# An antibody against the helix and strand edge of RusA

The surface covered by this binder was one face of a helix, the loop leaving it, and the edge of a neighbouring strand. It belonged to RusA, a prophage-encoded Holliday junction resolvase from Bacillota. The binder was an antibody Fv, made of heavy and light variable domains. All structures and binding effects here were computed, not measured, and may be mistaken.

Target sequence: MIRIEVPGVPPSLNQMRNTHHFQWNRLKKEWAQTIFLVAARNKPATPLDQAIVTLTYHFRDRRRRDPDNYSGKFILDPLVELGFLVDDSFDHIELRHRQGKVDSKNPRVVICIEEAG

Starting binder: VH: EVKLVESGGGLGQPGGSLRLSCATSGFTFGDYYMNWARQPPGKALEWLGFIRKKANGDTTEYSASVKGRFTISRDNSQGILYLQMNTLRAEDSATYYCAREEYNSIQYWGQGTSVTVSS VL: DVLMTQTPLSLPVSLGDQASISCRFSQSLFSGILSYLTEWYLQKSGQSPKLLIYKASDRASGVPDRFSGSGSGTDFTLKISRVEAEDLGVYYCFQKLGIPFTFGGGTKLEIK

Co-folded model of the target and the binder:
């Protein structure tokens, strides 16, 4: 099992809708760069063809968050590009979203990648 | 008790080779990232590279100063970490440390082995 | 390339003094993640390095509370509230921002 801890929480779908396309592209690039820098050490020898990907969100507070408002796109796209996954389609991954303990000092996302059958 | 013991240091010739070993005990070796670092006499510590744990495929990463010349490998069955040092240079003269990570930090260090490359 | 500057190179003190050591990164783009990736090590004369601080401010096991790490953005500081003889040696900041990892140039903490 590959485990990656990424500081910060990626934008929700609602935040993306309210963001101008130049700012959206910048935010996407910044998240891709963060993933590249933080996750490079955890890279497997070859991309996983079949995987279970679990994203655990540690939000800064207890405000209501709906899991369908968090797509995981800002995380999965870089993971494919960096060579963790062959692809992020239904044919290749099962995606799970979880909420972890609130952490006001260190909001973060924990990424767990398990090879599936 | 976690133990790391480097060996294989000594005199080398420019352009030659040396192989360092790090014997480990007190933990399941294949479950941990292992690092090499060095320190030339009177100079700063330099990180050289690491080898990932077995679950991540035992793959390696290197600093620019040694990439292409040094190779990190591991024997997970014997619990031994290796540093193959090829194309030696005078600036490779240093004390070499093997080290084990815990929680992504380098927490356990060996005592070091000295390498001297004559000019 | 992210440049990392550690200052001072030498820090002469008297026992009981406060000491402060700085590590600065050249790139503000990484300011949100540098605290996760910044560590401090002490190497005493004739010894192997020892981890003191990880995640910029968390003390490693067995490290006395007179050591404190702080910082945000691109500037990080190690402080020793009252220097003791066993604190003498060379201090290194260490960054794990991507690969390769790098040590700072070191700060020798020594008696005046």
């Amino acid at each position: 099992m590959i485990r990656i801890e990424v500081p910060g929480v990626p934008p929700s779908l609602n935040q993306m809708r309210n963001t101008h396309h130049f700012q959206w592209n910048r935010l996407k690039k910044e998240w891709a760069q963060t993933i590249f820098l933080v996750a490079a050490r955890n890279k497997p020898a070859t991309p996983l063809d079949q995987a279970i990907v679990t994203l655990t969100y540690h939000f800064r507070d207890r405000r209501r968050r709906d899991p369908d408002n968090y797509s995981g796109k800002f995380i999965l796209d870089p993971l494919v590009e960096l060579g963790f996954l062959v692809d992020d389609s239904f044919d290749h991954i099962e995606l799970r979203h979880r909420q972890g303990k609130v952490d006001s000092k260190n909001p973060r996302v924990v990424i767990c990648i398990e090879e599936a059958g | 008790e976690v133990k790391l013991v480097e060996s294989g240091g000594g005199l080398g010739q420019p352009g030659g080779s040396l192989r360092l070993s790090c014997a480990t005990s007190g933990f399941t070796f294949g479950d941990y990232y292992m690092n090499w670092a060095r320190q030339p006499p009177g100079k700063a510590l330099e990180w050289l590279g690491f080898i990932r744990k077995k679950a991540n495929g035992d793959t390696t990463e290197y600093s620019a100063s040694v990439k292409g010349r040094f190779t990190i490998s591991r024997d997970n069955s014997q619990g031994i970490l290796y540093l193959q040092m090829n194309t030696l240079r005078a600036e490779d003269s240093a004390t070499y440390y093997c080290a084990r990570e815990e929680y992504n930090s380098i927490q356990y260090w060996g005592q070091g082995t000295s390498v001297t490359v004559s000019s | 390339d992210v440049l990392m500057t550690q200052t001072p190179l030498s820090l002469p003190v008297s026992l009981g003094d406060q000491a402060s050591i700085s590590c600065r990164f050249s790139q503000s783009l990484f300011s949100g993640i540098l605290s996760y990736l910044t560590e401090w090590y002490l190497q005493k004369s004739g010894q192997s390095p020892k981890l003191l601080i990880y995640k910029a401010s968390d003390r490693a096991s067995g490290v006395p509370d007179r050591f404190s790490g702080s910082g945000s953005g691109t500037d990080f500081t190690l402080k020793i509230s009252r220097v003791e003889a066993e604190d003498l040696g060379v201090y290194y900041c260490f960054q794990k921002l991507g690969i390769p990892f790098t040590f700072g140039g070191g700060t020798k903490l020594e008696i005046k």

Binder residues carry H: or L: for the heavy or light chain, and target residues have no prefix. Numbering runs sequentially along each chain and follows no antibody scheme. Each round altered the parent, meaning the best design up to that point.

## Around Arg41 and Leu37

In round 1, with H:Asn104→Leu and L:Ile33→Val, the complex was predicted to form far less readily. In the parent, H:Asn104 in CDR-H3 only grazed Arg41, while L:Ile33 in CDR-L1 lay against Pro7 and Leu37. One change put a nonpolar group near a charge and the other shortened a packing side chain. The variant had no reliable docked structure, and the two effects could not be separated.

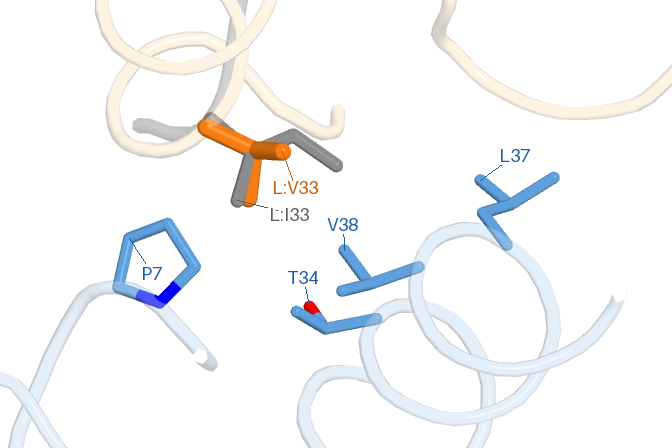
L:Ile33→Val near Pro7, Thr34, Leu37 and Val38, with the old side chain gray, the new one orange and target residues blue, as in every close-up. These views use one predicted model apiece and draw its polar contacts as dashes; the discussion ignores those that don't recur across predictions.

Round 2 tried H:Glu101→Tyr alone, and the predicted binding verdict was much worse. The glutamate, in CDR-H3, had formed a salt bridge with Arg41. No dependable pose emerged for tyrosine, which is bulkier and uncharged, so the likely lesson was that Arg41 needed its negative partner.

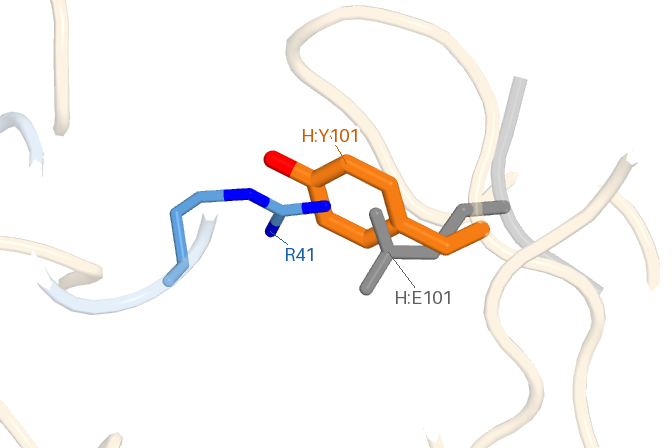
H:Glu101→Tyr beside Arg41, with the variant laid onto the parent's pose.

In round 3, the sequence containing H:Phe50→Met and L:Ile99→Leu was predicted to bind more loosely. H:Phe50 in CDR-H2 had rested on Arg41, and L:Ile99 in CDR-L3 on Ala40 and Arg41. Both replacements stayed hydrophobic, so shape may have mattered: a flat ring suits an arginine in a way that flexible methionine cannot copy. The placement was uncertain, however, and either change could have been responsible.

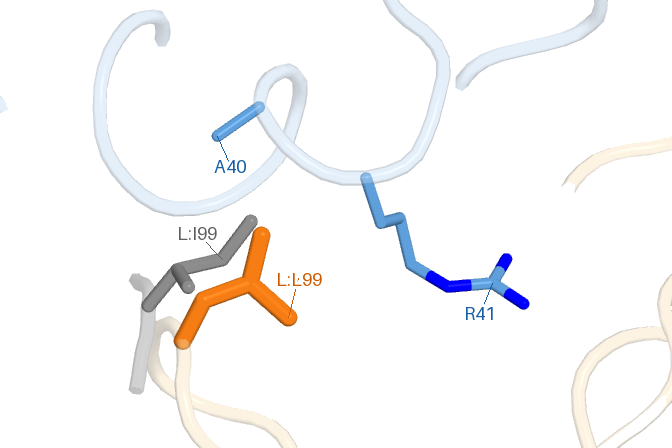
L:Ile99→Leu next to Ala40 and Arg41.

Swapping in H:Glu101→Pro and L:Ile33→Val in round 4 left a far weaker predicted binder, again without a trustworthy pose. Proline removed the charge that paired with Arg41 and could also have constrained the loop. This fitted round 2, although the valine's share was unknown.

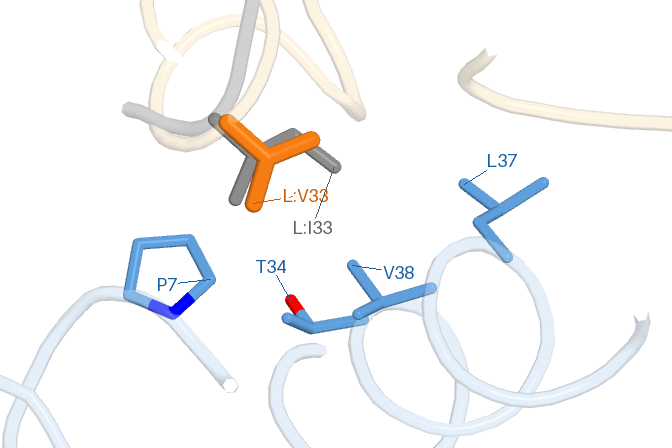
L:Ile33→Val near Pro7, Thr34, Leu37 and Val38, with the variant laid onto the parent's pose.

In round 5, H:Tyr33→Asn was expected to leave affinity about intact. The tyrosine, in CDR-H1, had both packed against Arg41 and hydrogen-bonded to its backbone. Asparagine kept the bond but lost the packing, and L:Ile99 also slipped off Arg41. The ring therefore seemed dispensable here. With no gain, the starting design remained the parent.

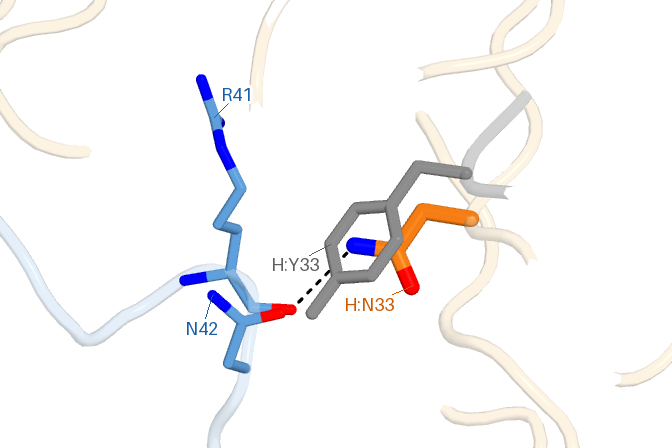
H:Tyr33→Asn beside Arg41 and Asn42.

## CDR-H2 and the end of the helix

Upon H:Phe50→Ile and H:Gly57→Phe in round 6, the modelled complex formed much less readily. The first change took the ring away from Arg41. The second put a large side chain where glycine had only brushed Ala45, and glycine often permits turns that other residues strain. Lost packing and crowding were both plausible, but no firm structure was available to distinguish them.

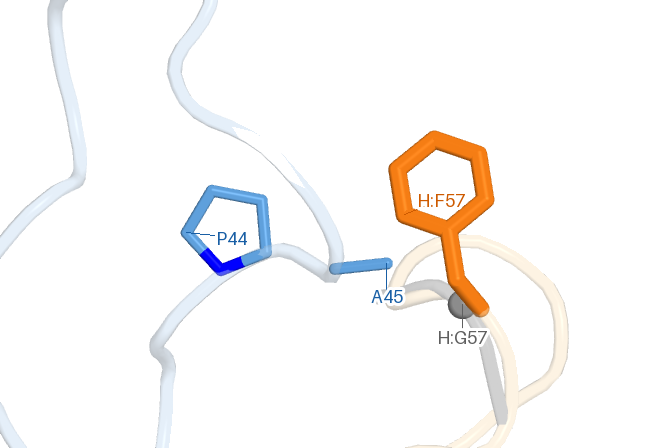
H:Gly57→Phe near Pro44 and Ala45, with the variant laid onto the parent's pose.

For round 7, H:Phe50→Lys with H:Asn104→Gly, the computed verdict on binding was sharply worse. Lysine replaced the ring on Arg41 with a like charge, while glycine removed a side chain at that arginine's fringe. Repulsion was a reasonable guess, though the variant could not be placed reliably and neither change was tested alone.

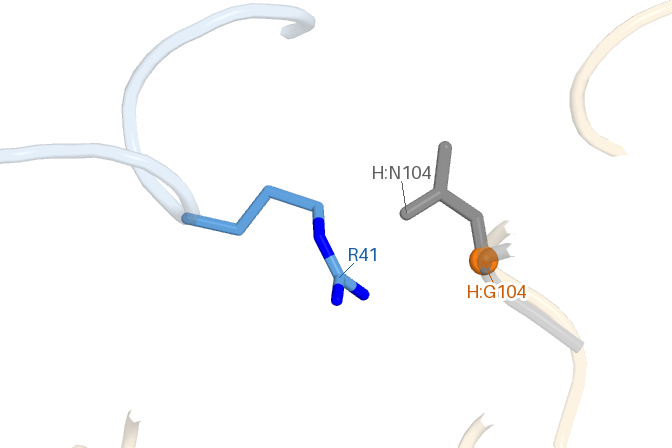
H:Asn104→Gly near Arg41, with the variant laid onto the parent's pose.

The round 8 sequence, carrying H:Phe50→Tyr and L:Tyr36→Met, was predicted to bind far more loosely, and its pose was unresolved. Tyrosine preserved the ring facing Arg41 but added a hydroxyl. Methionine removed the CDR-L1 ring that had lain on Pro7 and Asn106. Every replacement of H:Phe50 had come with a second change, so its importance was suggested without being established.

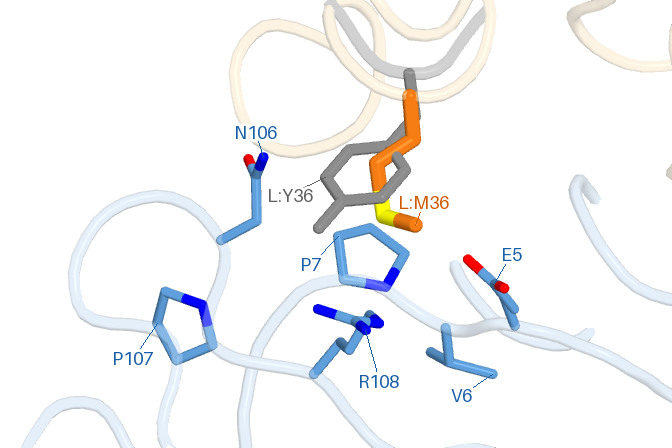
L:Tyr36→Met among Glu5, Pro7, Asn106 and neighbouring target residues.

Introducing H:Arg52→Leu in round 9 gave a much weaker predicted binder, with no convincing pose. The arginine had packed on Arg41 and hydrogen-bonded to the backbone of Ala40 and Arg41. The last turn of a helix exposes carbonyl oxygens that welcome such a donor, and leucine's side chain had none to offer.

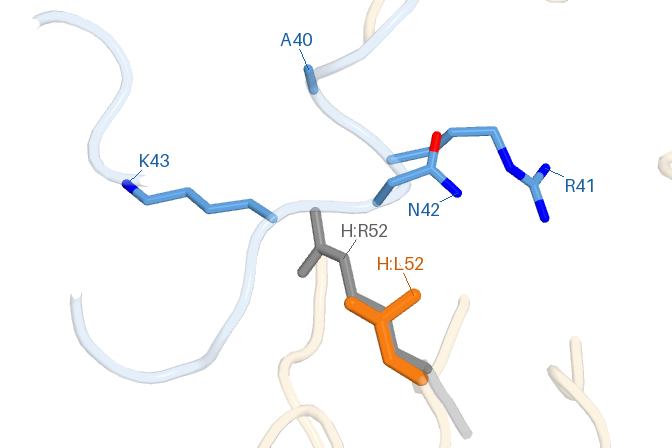
H:Arg52→Leu near Ala40, Arg41, Asn42 and Lys43, with the variant laid onto the parent's pose.

In round 10, H:Arg52→Ile was expected to lower affinity greatly, and it too lacked a credible pose. Two differently shaped hydrophobic residues had now fared alike, which suggested that the position depended on arginine's reach and its bonds to the backbone.

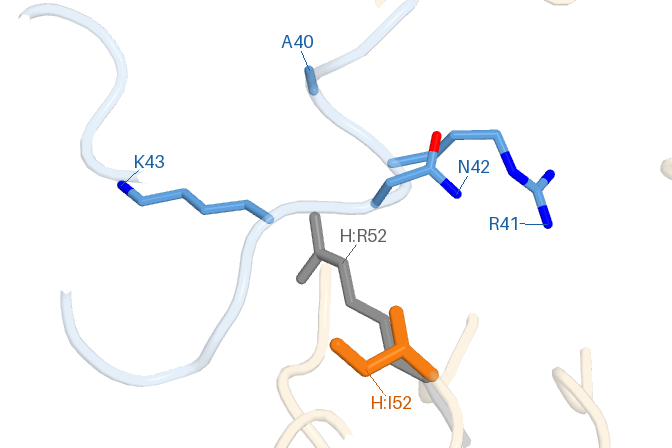
H:Arg52→Ile near Ala40, Arg41, Asn42 and Lys43, with the variant laid onto the parent's pose.

## The light chain between helix and strand

With L:Phe30→Arg and L:Ile33→Val in round 11, the complex was predicted to form far more readily. The phenylalanine, in CDR-L1, had lain on Gln33 and Leu37. Arginine instead packed against Trp31 and hydrogen-bonded to Thr34 and the backbone of Pro7, linking helix and strand. L:Val33 sat on Thr34, whereas isoleucine had touched Pro7 and Leu37.

Elsewhere, L:Leu29 took up packing on Leu37 and H:Asn104 settled against Arg41. L:Ile99 lost contact with Arg41, and L:Lys96 came close to it, a potentially repulsive pairing. The new hydrogen bonds offered an attractive explanation, but neither change was isolated, and the valine had also appeared in two poor variants. Both changes passed into the new parent.

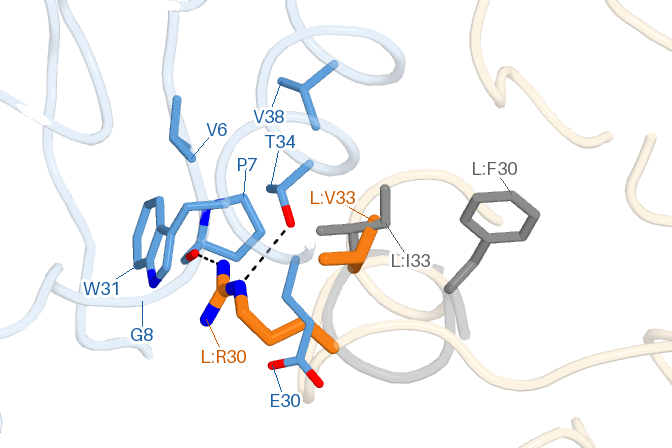
L:Phe30→Arg and L:Ile33→Val near Pro7, Trp31, Thr34 and Val38, with the old binder laid onto the new pose.

Round 12 made L:Tyr36→His, and the predicted binding verdict improved. In the current parent, tyrosine packed on Glu5 and Pro7 and hydrogen-bonded to both the side chain and backbone of Glu5. Histidine gave up the side-chain bond, kept the rest and added packing on Val38, so the smaller polar ring may have fitted better between strand and helix.

Across the interface, H:Asn56 traded a backbone bond with Ala45 for one to the backbone of Lys43. H:Arg52 stopped packing on Arg41, and L:Ile99 left Ala40. The histidine was carried forward.

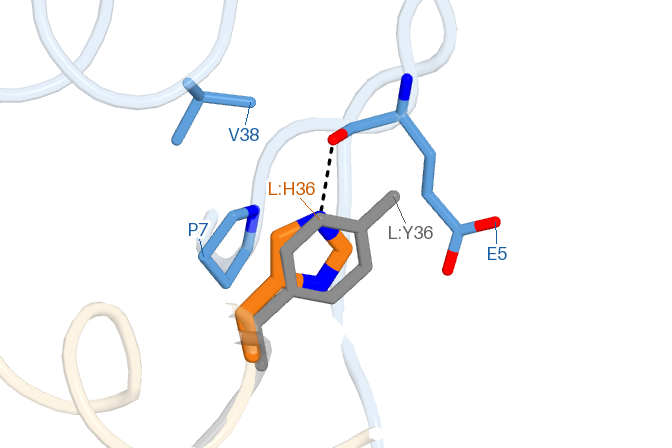
L:Tyr36→His beside Glu5, Pro7 and Val38.

In round 13, the sequence with L:Leu29→Phe and L:Gly98→Leu was computed to bind much more loosely. Phenylalanine kept the contact with Leu37 and added Gln33. In CDR-L3, leucine packed on Leu37, but the backbone-to-backbone hydrogen bond that glycine had made with it disappeared. H:Asn56 returned from Lys43 to Ala45, H:Tyr33 bonded to Asn42, and H:Arg52 regained its packing. These additions evidently did not compensate, perhaps because CDR-L3 needed glycine to approach the helix closely, though either change could have done the harm.

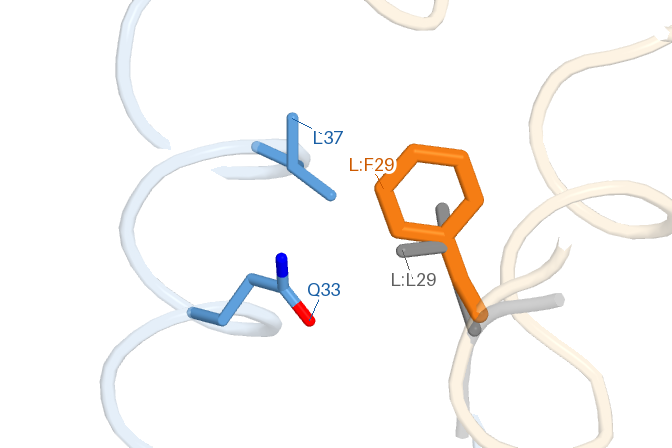
L:Leu29→Phe next to Gln33 and Leu37.

## The heavy-chain rim near Asn42

Swapping in H:Asn56→Leu in round 14 left a binder predicted to be about as good as the parent. This CDR-H2 residue exchanged its bond to the Lys43 backbone for packing on Ile2, Asn42 and Pro44, while H:Arg52 and L:Ile99 regained packing on Arg41. It looked like an even trade, and the change was not kept.

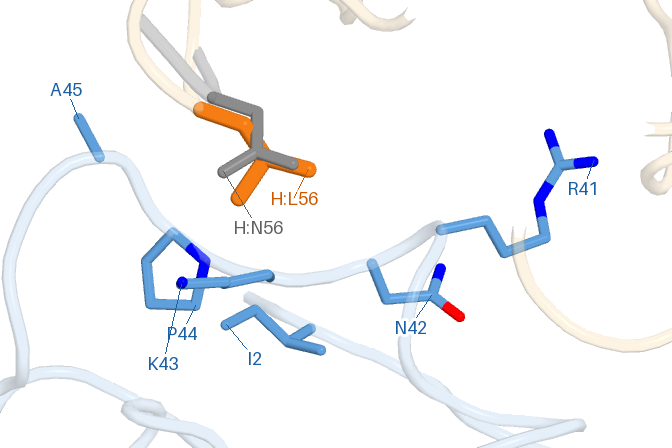
H:Asn56→Leu among Ile2, Asn42, Lys43 and Pro44.

In round 15, H:Asn56→Ala was expected to leave affinity essentially unchanged. Alanine lost the same bond and scarcely reached Ala45. Since it offered almost nothing in exchange, the simpler reading of both rounds was that this position contributed little. The parent kept its asparagine.

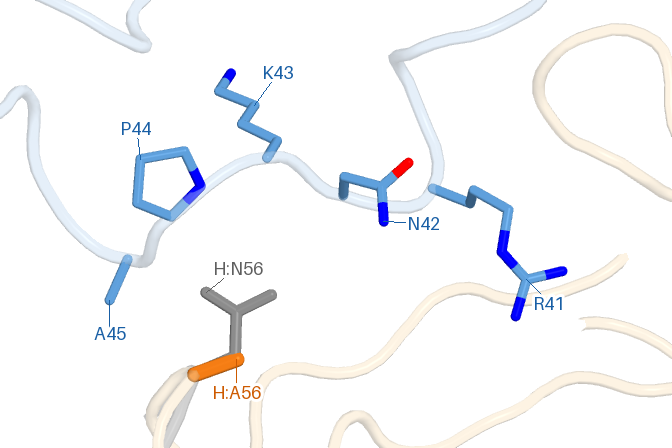
H:Asn56→Ala near Lys43, Pro44 and Ala45.

Upon H:Tyr33→His and L:Leu97→Phe in round 16, the modelled complex formed far less readily. Histidine kept the bond to the Arg41 backbone and added one to Asn42, but lost the packing on Arg41. Phenylalanine, in CDR-L3, made only glancing contact with Leu37, where leucine had packed. H:Arg52 gained packing on Arg41 and Lys43, and H:Asn56 on Asn42. Round 5 had tolerated losing the tyrosine's packing, which cast suspicion on L:Phe97, but that test used another residue and an earlier parent.

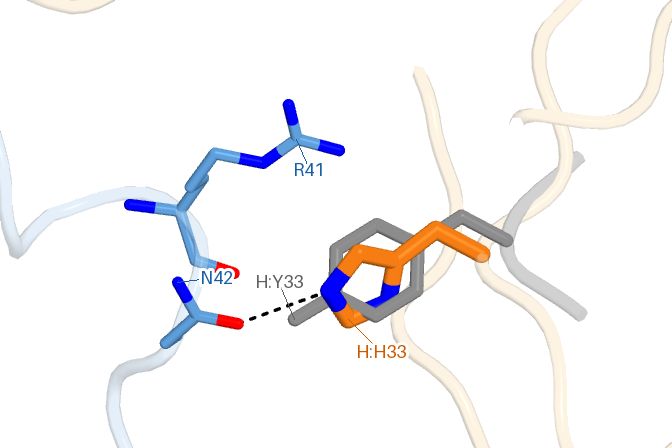
H:Tyr33→His beside Arg41 and Asn42.

## The interface as a whole

The best design came from round 12 and carried L:Phe30→Arg, L:Ile33→Val and L:Tyr36→His. It was predicted to bind far better than the start, with a confidently modelled interface.

Final binder: VH: EVKLVESGGGLGQPGGSLRLSCATSGFTFGDYYMNWARQPPGKALEWLGFIRKKANGDTTEYSASVKGRFTISRDNSQGILYLQMNTLRAEDSATYYCAREEYNSIQYWGQGTSVTVSS VL: DVLMTQTPLSLPVSLGDQASISCRFSQSLRSGVLSHLTEWYLQKSGQSPKLLIYKASDRASGVPDRFSGSGSGTDFTLKISRVEAEDLGVYYCFQKLGIPFTFGGGTKLEIK

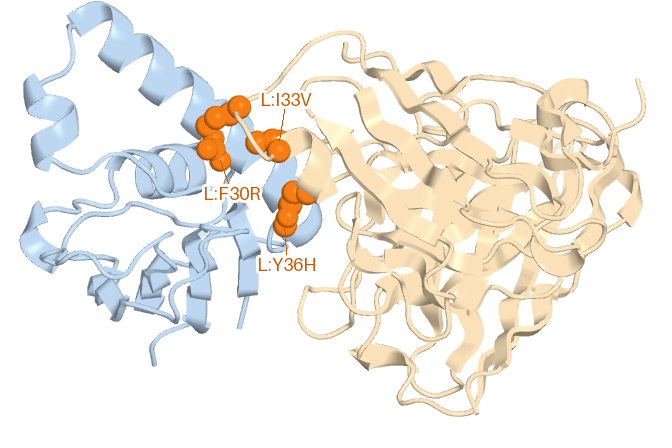
The whole final complex, with the target pale blue, the binder pale orange and side chains that differ from the start as orange spheres.

The predictions favored a binder that enclosed Arg41, with a negative charge at H:101 and a long hydrogen-bond donor at H:52 for the end of the helix. H:Phe50, H:Asn104 and L:Phe101 packed around that arginine, although their individual worth was untested. A smaller polar residue sufficed at H:33, and H:56 accepted polar, hydrophobic or small side chains.

On the light chain, the predictions favored L:Arg30 together with L:Val33 toward Pro7, Trp31 and Thr34, and a compact polar ring at L:36 between Glu5 and Val38. L:Lys55 supplied a salt bridge to Glu5, while L:Leu29, L:Leu97 and the backbone of L:Gly98 held Leu37. The clearest things to avoid were removing the charge at H:101 and placing a hydrophobic residue at H:52. Paired changes also argued, less firmly, against replacing H:Phe50 or adding bulk around Leu37.